Interviewer: The target is the PTS system sucrose-specific IIC component from Erwiniaceae, possibly just one domain of it, with the sequence: MEHQRLATAVLAALGGADNLATLRYCASRVRIRLHDSAQLDRQLIEQQPSVRALLEVTVAPQLTELQLVMGPGQARPLYQALVELVGKK

The starting antibody Fv, numbered sequentially along each chain, is: VH: QVQLQQPGAELVKPGASVKLSCKASGYISPFDFMHWVKQRPGRGLEWIGRIFPYLGEAAYNEKFKSKATLTVDKPSSTAYMALSSLTSADSAVYYCARVIISRGNKDIYWGQGTTLTVSS VL: QAVVTQESALTTSPGETVTLTCRSSTGAVTTGHNTNWVQEKPDHLFTGLIGGTSNRLPGVPARFSGSLIGDKAALTITGGQTEDEAIYFCALIYNGALVFGGGTKLTVL

The predicted pose of the binder on its target:
């Protein structure tokens, strides 16, 4: 429930499921690539207490990845909730 | 089919506060955003801010952070904008606008606007 | 930071095709900006025409179409009519905000 509400807000802030190019996670981060970064509402994500930071990381020339820094054990539940929301397409 | 209902006019005195309403009808998605826009003659359209109704969380144009407060009442599907410490510069038409995500697009549906007159 | 620019005025005639443009100071307008077009008639009557760059909104006449042309968003009125005389605003959705052009006054003679 808490992760579902967070995932809904994150997905809305990203411009919806159709704007997601890739979705991955690691121990402390949910890693997102967008088709078009112009759709991002940064403040909506940064306002979420569970998101410790929103980083833009250059992972290749002209390729920027969004990384949501999560608390201990919180990256995987958010990732799973996002996968579930996107899979309902 | 999305409709937004706003009062046509409000008359208030300088120094007072006012709470403008915007009632939404039709289907409401948890992905929708409600925006507020100010229009003065010859000044074009100014974005005031937006609220994410699903969580009740708002973001503001810096120019309006000390002037406007955005809220929602989910049971009545009504968004509100409170304007404080009114002056004649606040006399304007105020629109609510609902941004809907549909099949990867963002579409804006407009209220009819409320004409606010701040006069002694 | 972004400035959105539109023609201040355009003149057309009934039956003619006219194209209004919407440019961003930050670079090319893409589908990610979800350009919307709104028509304003007296007294402050707003009617949404186009959403998501090219999505004609319900009830909007087929003569209105939206597109990207080069680096700009465009509203094309094919076979314009006298009732199309109005002010047209474009709006970009950028970083969660709406960014408006100054509006184009379309005169139909």
């Amino acid at each position: 429930m808490e992760h579902q509400r967070l995932a809904t807000a994150v997905l809305a802030a990203l411009g919806g499921a159709d704007n997601l190019a890739t979705l991955r996670y690691c121990a402390s981060r949910v890693r997102i690539r967008l088709h078009d970064s112009a759709q991002l509402d940064r403040q909506l994500i940064e306002q979420q207490p569970s998101v410790r930071a929103l980083l833009e990381v250059t992972v290749a020339p002209q390729l920027t990845e969004l990384q949501l820094v999560m608390g201990p054990g919180q990256a995987r539940p958010l990732y799973q909730a996002l996968v579930e929301l996107v899979g309902k397409k | 089919q999305v409709q937004l209902q706003q009062p046509g006019a409000e008359l208030v005195k300088p120094g007072a506060s006012v709470k403008l309403s915007c009632k939404a009808s039709g289907y409401i998605s948890p992905f929708d955003f409600m925006h507020w826009v100010k229009q003065r003659p010859g000044r074009g359209l100014e974005w005031i801010g937006r609220i994410f109704p699903y969580l009740g969380e708002a973001a503001y144009n810096e120019k309006f952070k000390s002037k406007a407060t955005l809220t929602v009442d989910k049971p009545s599907s009504t968004a509100y904008m409170a304007l404080s410490s009114l002056t004649s510069a606040d006399s304007a038409v105020y629109y609510c606008a609902r941004v809907i995500i549909s099949r990867g697009n963002k579409d804006i549906y407009w209220g009819q606007g409320t004409t606010l007159t701040v006069s002694s | 930071q972004a400035v959105v620019t539109q023609e201040s005025a355009l003149t057309t005639s009934p039956g003619e095709t006219v194209t209004l443009t919407c440019r961003s100071s930050t670079g090319a307008v893409t589908t990610g900006h979800n350009t919307n077009w709104v028509q304003e008639k007296p007294d402050h009557l707003f009617t949404g025409l186009i959403g998501g760059t090219s999505n004609r909104l319900p009830g909007v006449p087929a003569r209105f179409s939206g597109s990207l042309i080069g680096d700009k968003a465009a509203l094309t009125i094919t076979g314009g009519q006298t009732e199309d005389e109005a002010i047209y605003f474009c709006a970009l959705i950028y970083n969660g905000a709406l960014v408006f052009g100054g509006g184009t006054k379309l005169t139909v003679l």

Designer: Every structure and effect discussed here is a prediction, and none rests on measured binding.

Interviewer: Heavy-chain Arg50, in CDR-H2, forms a salt bridge with the target's Asp41. What does Arg50→Lys do?

Designer: Predicted affinity falls steeply, and the model cannot place the antibody with confidence. Lysine keeps the charge, so the longer reach and broad hydrogen-bonding tip of arginine probably matter. The starting design stays.

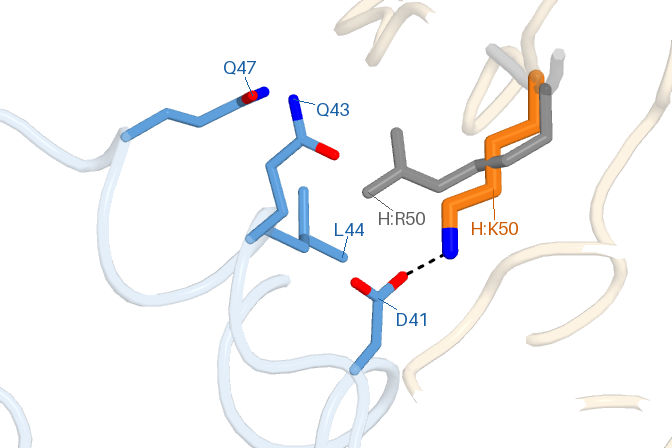
Heavy-chain Arg50→Lys beside the target's Asp41, Gln43, Leu44 and Gln47, with the old side chain gray, the new one orange and target residues blue. Throughout, dashed lines are the polar contacts of just the one model drawn; the text counts only contacts that most of the models share.

Interviewer: Heavy-chain Ile101, in CDR-H3, only grazes the target's Ala12, Gly15 and Gly16. What about Ile101→Leu?

Designer: The modelled interface improves, and this becomes the best design so far. Leucine rests against Gly15; branching farther from the backbone may suit that glycine loop. The gain comes even though heavy-chain Phe31 loses touch with the target's Thr8, and heavy-chain Lys106 gives up a hydrogen bond to the target's Gln39 backbone.

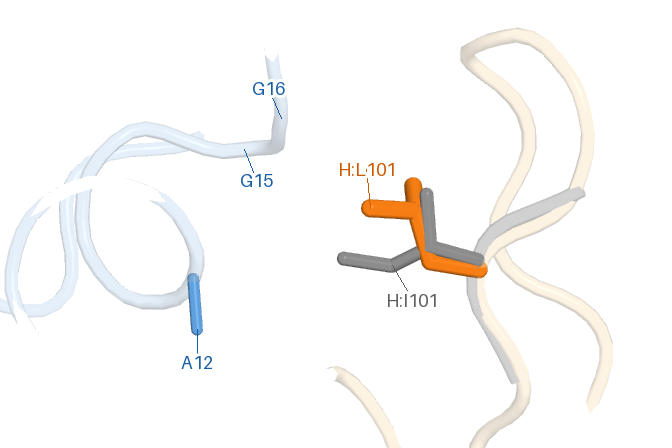
Heavy-chain Ile101→Leu near the target's Ala12, Gly15 and Gly16.

Interviewer: Next is heavy-chain Leu55→Tyr + heavy-chain Arg103→Asp + light-chain Gly96→Asn. Leu55 lies against the target's Arg5, Arg103 brushes its Asp18, and Gly96 skims its Leu40 and Asp41.

Designer: This mutant is much less likely to bind, by the model, and is dropped. No reliable arrangement emerges. An aspartate near Asp18 could be repelled, but any of the mutations might be responsible.

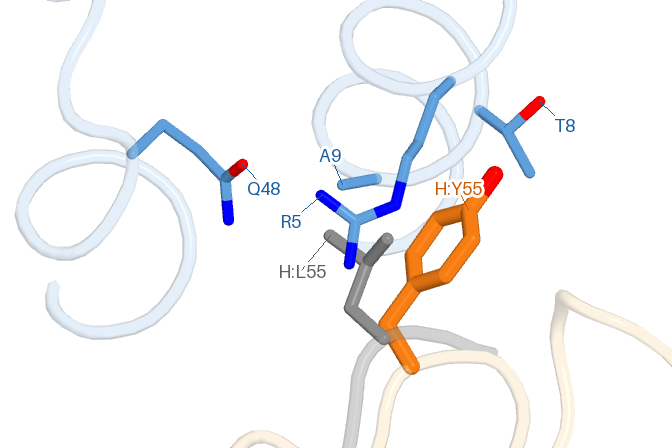
Heavy-chain Leu55→Tyr with the target's Arg5, Thr8, Ala9 and Gln48.

Interviewer: And light-chain Thr31→Asn, in CDR-L1, where threonine has only faint contact with the target's Asp36?

Designer: Predicted affinity holds about level, so threonine stays. Asparagine is just as loosely engaged with Asp36, which suggests a peripheral position.

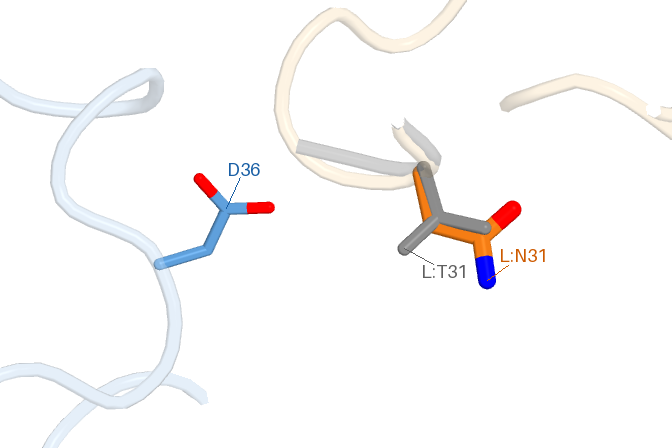
Light-chain Thr31→Asn near the target's Asp36.

Interviewer: Consider heavy-chain Arg50→Met + heavy-chain Tyr54→Asp + light-chain Tyr94→Arg. Arg50 pairs with the target's Asp41, Tyr54 rests on its Arg5 and Thr8, and Tyr94 just reaches its Ala38.

Designer: The modelled interface deteriorates badly, and the mutant is set aside with no trustworthy binding geometry. Methionine cannot form the salt bridge, a plausible cause, though the other mutations may contribute.

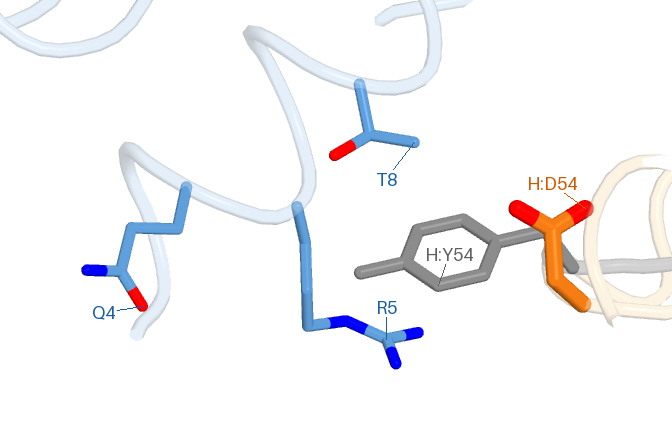
Heavy-chain Tyr54→Asp, laid onto the earlier design's pose, with the target's Gln4, Arg5 and Thr8.

Interviewer: What if heavy-chain Tyr54→Arg alone replaces that ring on the target's Arg5 and Thr8?

Designer: Predicted affinity drops sharply, so tyrosine remains. Arginine touches Thr8 but not Arg5, perhaps because their charges repel. Heavy-chain Phe31 and Lys106 regain their earlier contacts, but heavy-chain Gly104 loses its hydrogen bond to the target's Asp18. Light-chain Thr30 and His33 also let go of the target's Asp36 and Ala38, suggesting the whole antibody shifts.

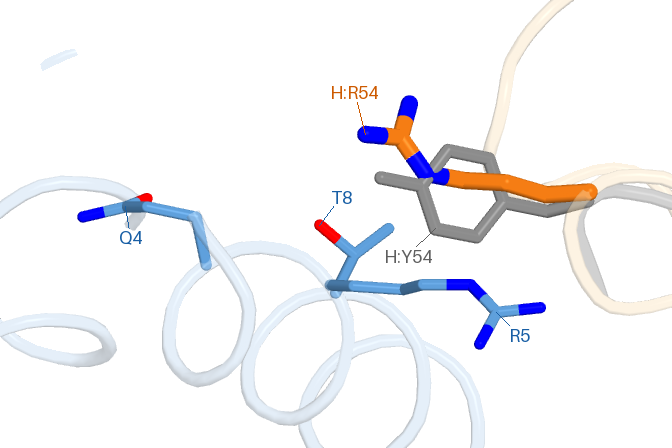
Heavy-chain Tyr54→Arg with the target's Gln4, Arg5 and Thr8.

Interviewer: Light-chain Gly96, in CDR-L3, hardly meets the target's Leu40 and Asp41. How does Gly96→Arg fare?

Designer: By the model, it is far less likely to bind, and glycine is kept. Arginine hydrogen-bonds to the target's Ala12 backbone and presses on Asp41. However, heavy-chain Ala58, heavy-chain Gly104 and light-chain Thr30 lose their hydrogen bonds to the target's Gln47, Asp18 and Asp36, respectively. The long side chain seems to wedge the partners out of alignment.

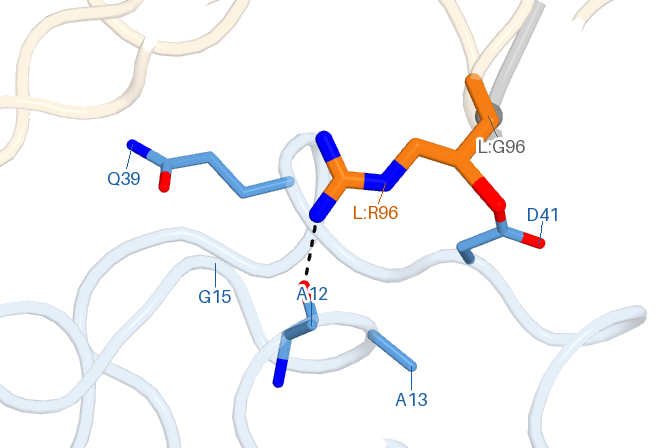
Light-chain Gly96→Arg among the target's Ala12, Ala13, Gly15, Gln39 and Asp41.

Interviewer: Heavy-chain Glu57, in CDR-H2, hydrogen-bonds to the target's Gln48. What happens with Glu57→Met?

Designer: Predicted affinity rises, making this the best design so far. Methionine lies across the target's Leu44, Gln47 and Gln48. Covering the leucine and the glutamines' carbon stems probably repays more than the lost hydrogen bond, and avoids partly burying a charge.

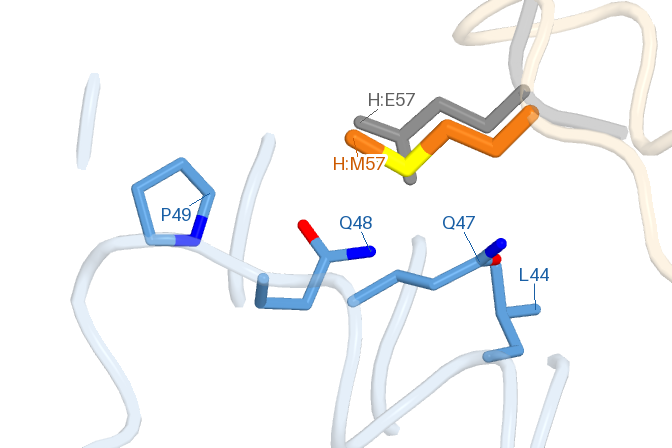
Heavy-chain Glu57→Met with the target's Leu44, Gln47, Gln48 and Pro49.

Interviewer: On that background, what of light-chain Thr31→Asn, with threonine still at the fringe of the target's Asp36?

Designer: Again the modelled interface is essentially unchanged, and the mutation is not adopted. Asparagine makes only the same marginal contact.

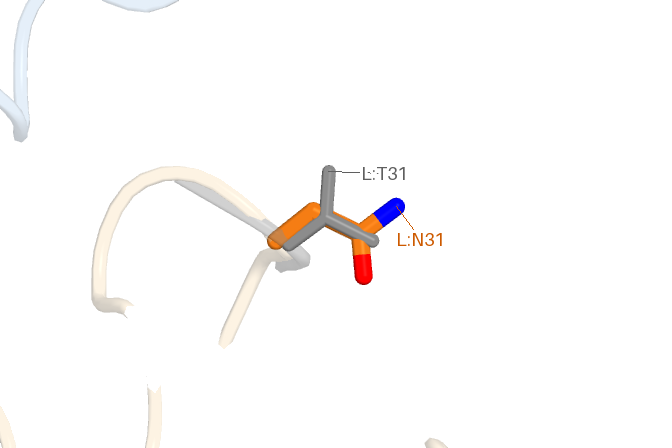
Light-chain Thr31→Asn, with no target residue close enough to be drawn.

Interviewer: Now take heavy-chain Arg103→Phe + heavy-chain Asp107→Asn + light-chain Asn95→Leu. Arg103 grazes the target's Asp18, Asp107 has no lasting contact, and Asn95 hydrogen-bonds to the target's Arg42 backbone.

Designer: The mutant is more likely to bind, by the model, and all three mutations enter the best design so far. Leu95 nestles against the target's Ala38, and their backbones share a hydrogen bond. Phe103 still only brushes Asp18, and Asn107 stays unengaged. A nonpolar leucine suits alanine's methyl group and is the most visible explanation, but its contribution is not isolated.

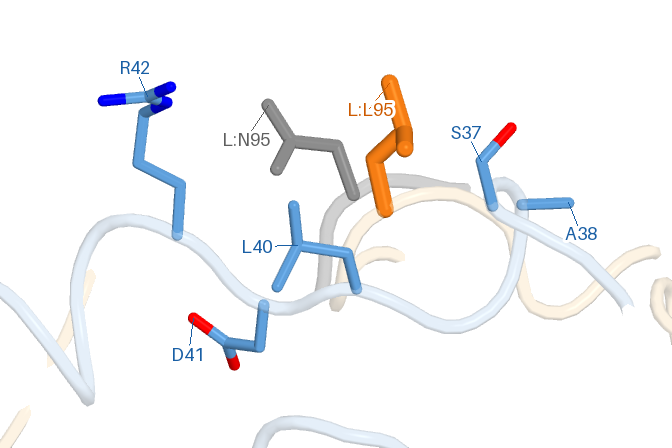
Light-chain Asn95→Leu with the target's Ser37, Ala38, Leu40, Asp41 and Arg42.

Interviewer: The backbone of heavy-chain Ala58 hydrogen-bonds to the target's Gln47. What does Ala58→Pro change?

Designer: Predicted affinity hardly moves, and alanine stays. The bond survives, presumably through the carbonyl oxygen, since proline has no backbone hydrogen to donate.

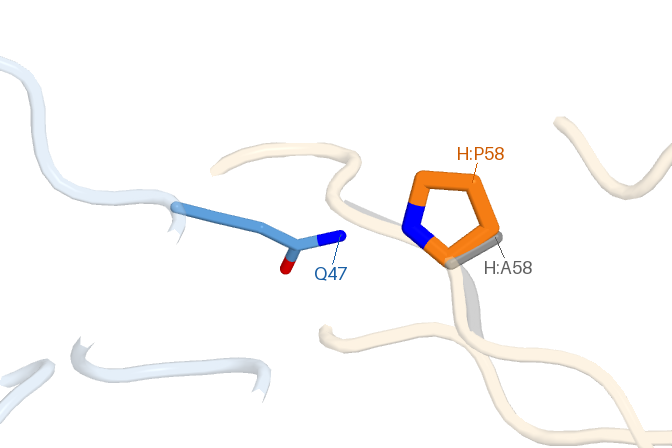
Heavy-chain Ala58→Pro beside the target's Gln47.

Interviewer: How about heavy-chain Phe52→Leu + heavy-chain Tyr54→Leu + light-chain Gly32→Val? Phe52 covers the target's Ala9, Ala12 and Leu44, and Tyr54 its Arg5 and Thr8. Gly32 now only skims its Asp36, Ala38 and Gln39.

Designer: A large fall in predicted affinity rules this mutant out, and its placement is uncertain. Leucine may cover less of the helices than a ring does, or valine may crowd the space glycine leaves. These possibilities cannot be separated.

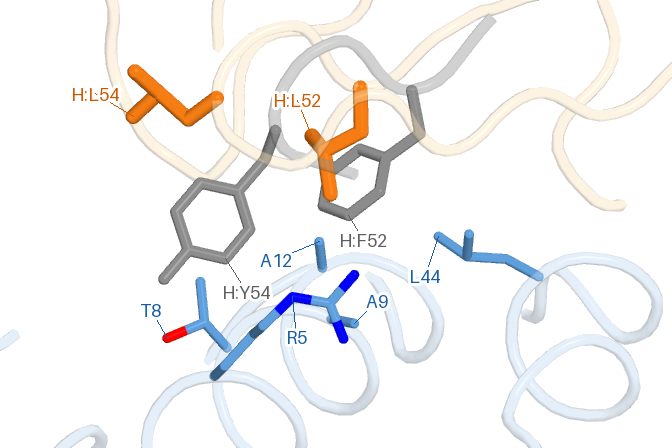
Heavy-chain Phe52→Leu + Tyr54→Leu with the target's Arg5, Thr8, Ala9, Ala12 and Leu44.

Interviewer: Then comes heavy-chain Pro30→Ser + heavy-chain Phe52→Gln + light-chain Leu95→Tyr. Pro30 lightly touches the target's Thr8, Phe52 sits on its Ala9, Ala12 and Leu44, and Leu95 holds its Ala38.

Designer: The modelled interface deteriorates severely, with no dependable docking, so none of these is kept. Polar glutamine looks poorly matched to that nonpolar patch. Still, a looser CDR-H1 or a bulkier residue at light-chain 95 could also be responsible.

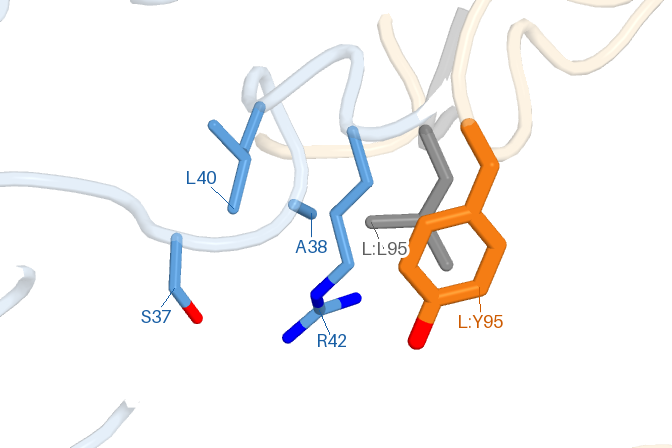
Light-chain Leu95→Tyr with the target's Ser37, Ala38, Leu40 and Arg42.

Interviewer: Heavy-chain Arg50 still bridges to the target's Asp41. What does Arg50→Lys do in the best design so far?

Designer: It is less likely to bind, by the model, though the loss is smaller than before. Lysine does form the salt bridge this time. Heavy-chain Pro30 settles onto the target's Thr8, while heavy-chain Lys74 comes near the like-charged Arg5 of the target. The shorter side chain may hold the antibody at a less favorable angle. Arginine stays.

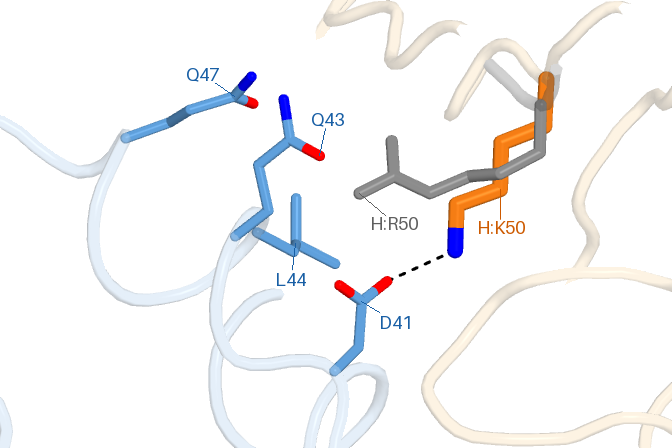
Heavy-chain Arg50→Lys with the target's Asp41, Gln43, Leu44 and Gln47.

Interviewer: And heavy-chain Arg50→His + heavy-chain Gly104→His + light-chain Leu95→Phe? The original residues engage the target's Asp41, Asp18 and Ala38, respectively, Gly104 through a backbone hydrogen bond.

Designer: Predicted affinity plunges, no convincing complex forms, and the mutant is discarded. Histidine is short and mostly neutral, so it is probably a poor substitute for Arg50. Added bulk at the other positions may also count.

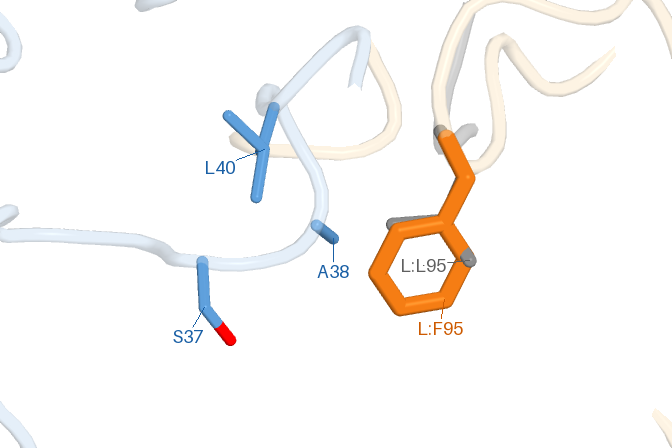
Light-chain Leu95→Phe near the target's Ser37, Ala38 and Leu40.

Interviewer: Heavy-chain Met57 spans the target's Leu44, Gln47 and Gln48. What follows from Met57→Phe?

Designer: The mutant is about as likely to bind, by the model, and methionine is retained. Phenylalanine covers the same residues, suggesting that nonpolar coverage matters more here than exact shape.

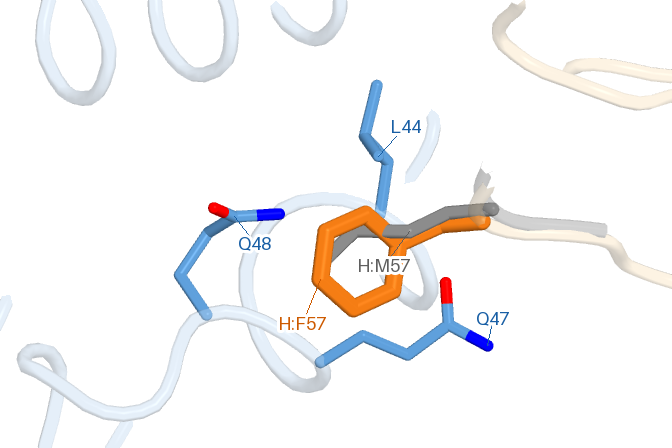
Heavy-chain Met57→Phe against the target's Leu44, Gln47 and Gln48.

Interviewer: What about heavy-chain Tyr54→Gln, where the ring leans on the target's Arg5 and Thr8?

Designer: Predicted affinity stays much the same, and tyrosine is carried forward. Glutamine makes no persistent contact, so the ring's packing appears dispensable. That suggests the earlier arginine did harm through its own charge or length, rather than by removing tyrosine.

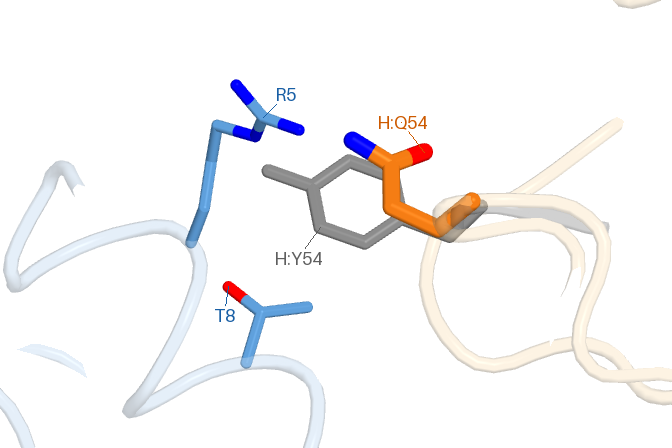
Heavy-chain Tyr54→Gln near the target's Arg5 and Thr8.

Interviewer: Heavy-chain Phe33, in CDR-H1, sits against the target's Ala12 and Leu44. What does Phe33→Val give?

Designer: The modelled interface deteriorates, so phenylalanine stays. Valine has no stable hold on the target and is probably too short to fill the space. Heavy-chain Leu101 now meets the target's Ala12, and heavy-chain Lys106 hydrogen-bonds to its Gly15 backbone, but these do not compensate. Heavy-chain Lys74 again approaches the target's positive Arg5.

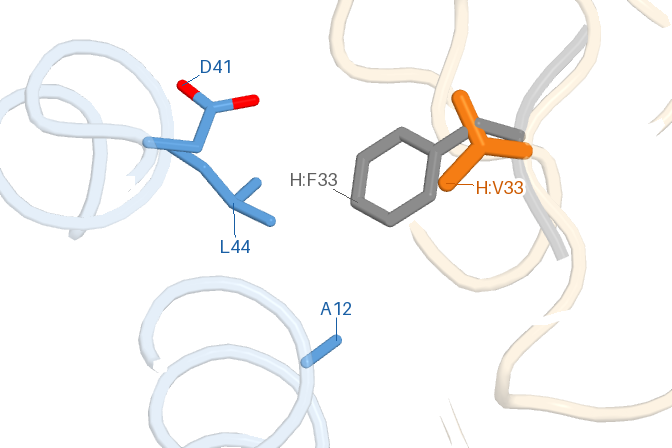
Heavy-chain Phe33→Val with the target's Ala12, Asp41 and Leu44.

Interviewer: Which design is best overall?

Designer: The one with heavy-chain Ile101→Leu + Glu57→Met + Arg103→Phe + Asp107→Asn, together with light-chain Asn95→Leu. Its predicted affinity is far above that of the start, and the model is confident of its interface. Its sequence is: VH: QVQLQQPGAELVKPGASVKLSCKASGYISPFDFMHWVKQRPGRGLEWIGRIFPYLGMAAYNEKFKSKATLTVDKPSSTAYMALSSLTSADSAVYYCARVILSFGNKNIYWGQGTTLTVSS VL: QAVVTQESALTTSPGETVTLTCRSSTGAVTTGHNTNWVQEKPDHLFTGLIGGTSNRLPGVPARFSGSLIGDKAALTITGGQTEDEAIYFCALIYLGALVFGGGTKLTVL

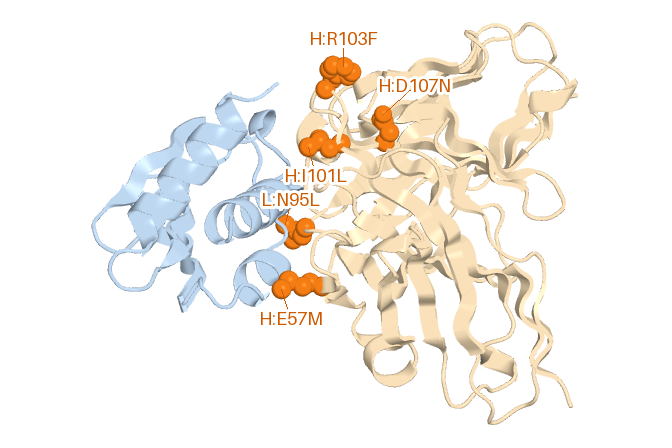
The whole final complex, with the target pale blue, the antibody pale orange and side chains that differ from the start as orange spheres.

Interviewer: So what does this target want from a binder?

Designer: The predictions favor nonpolar cover over the target's helical patch of Thr8, Ala9, Leu11, Ala12 and Leu44, supplied by heavy-chain Phe31, Phe33 and Phe52. The evidence for a large side chain is direct at 33, but comes only from combined mutations at 52. Heavy-chain 57 extends the cover toward the target's Gln47 and Gln48, with either methionine or phenylalanine. Leucine is preferred to isoleucine at heavy-chain 101.

The target's Asp41 is best met by arginine at heavy-chain 50. Around that salt bridge, the backbones of heavy-chain Ala58 and Gly104 hydrogen-bond to the target's Gln47 and Asp18, and light-chain Thr30 bonds to its Asp36. Light-chain His33, Tyr94 and Leu95 gather around the target's Ala38.

There is some latitude at light-chain 31 and heavy-chain 58, and heavy-chain 54 accepts glutamine. The predictions argue against replacing heavy-chain Arg50, even with lysine, against shrinking heavy-chain Phe33, and against arginine at heavy-chain 54 or light-chain 96, where it appears to disrupt contacts elsewhere in the interface.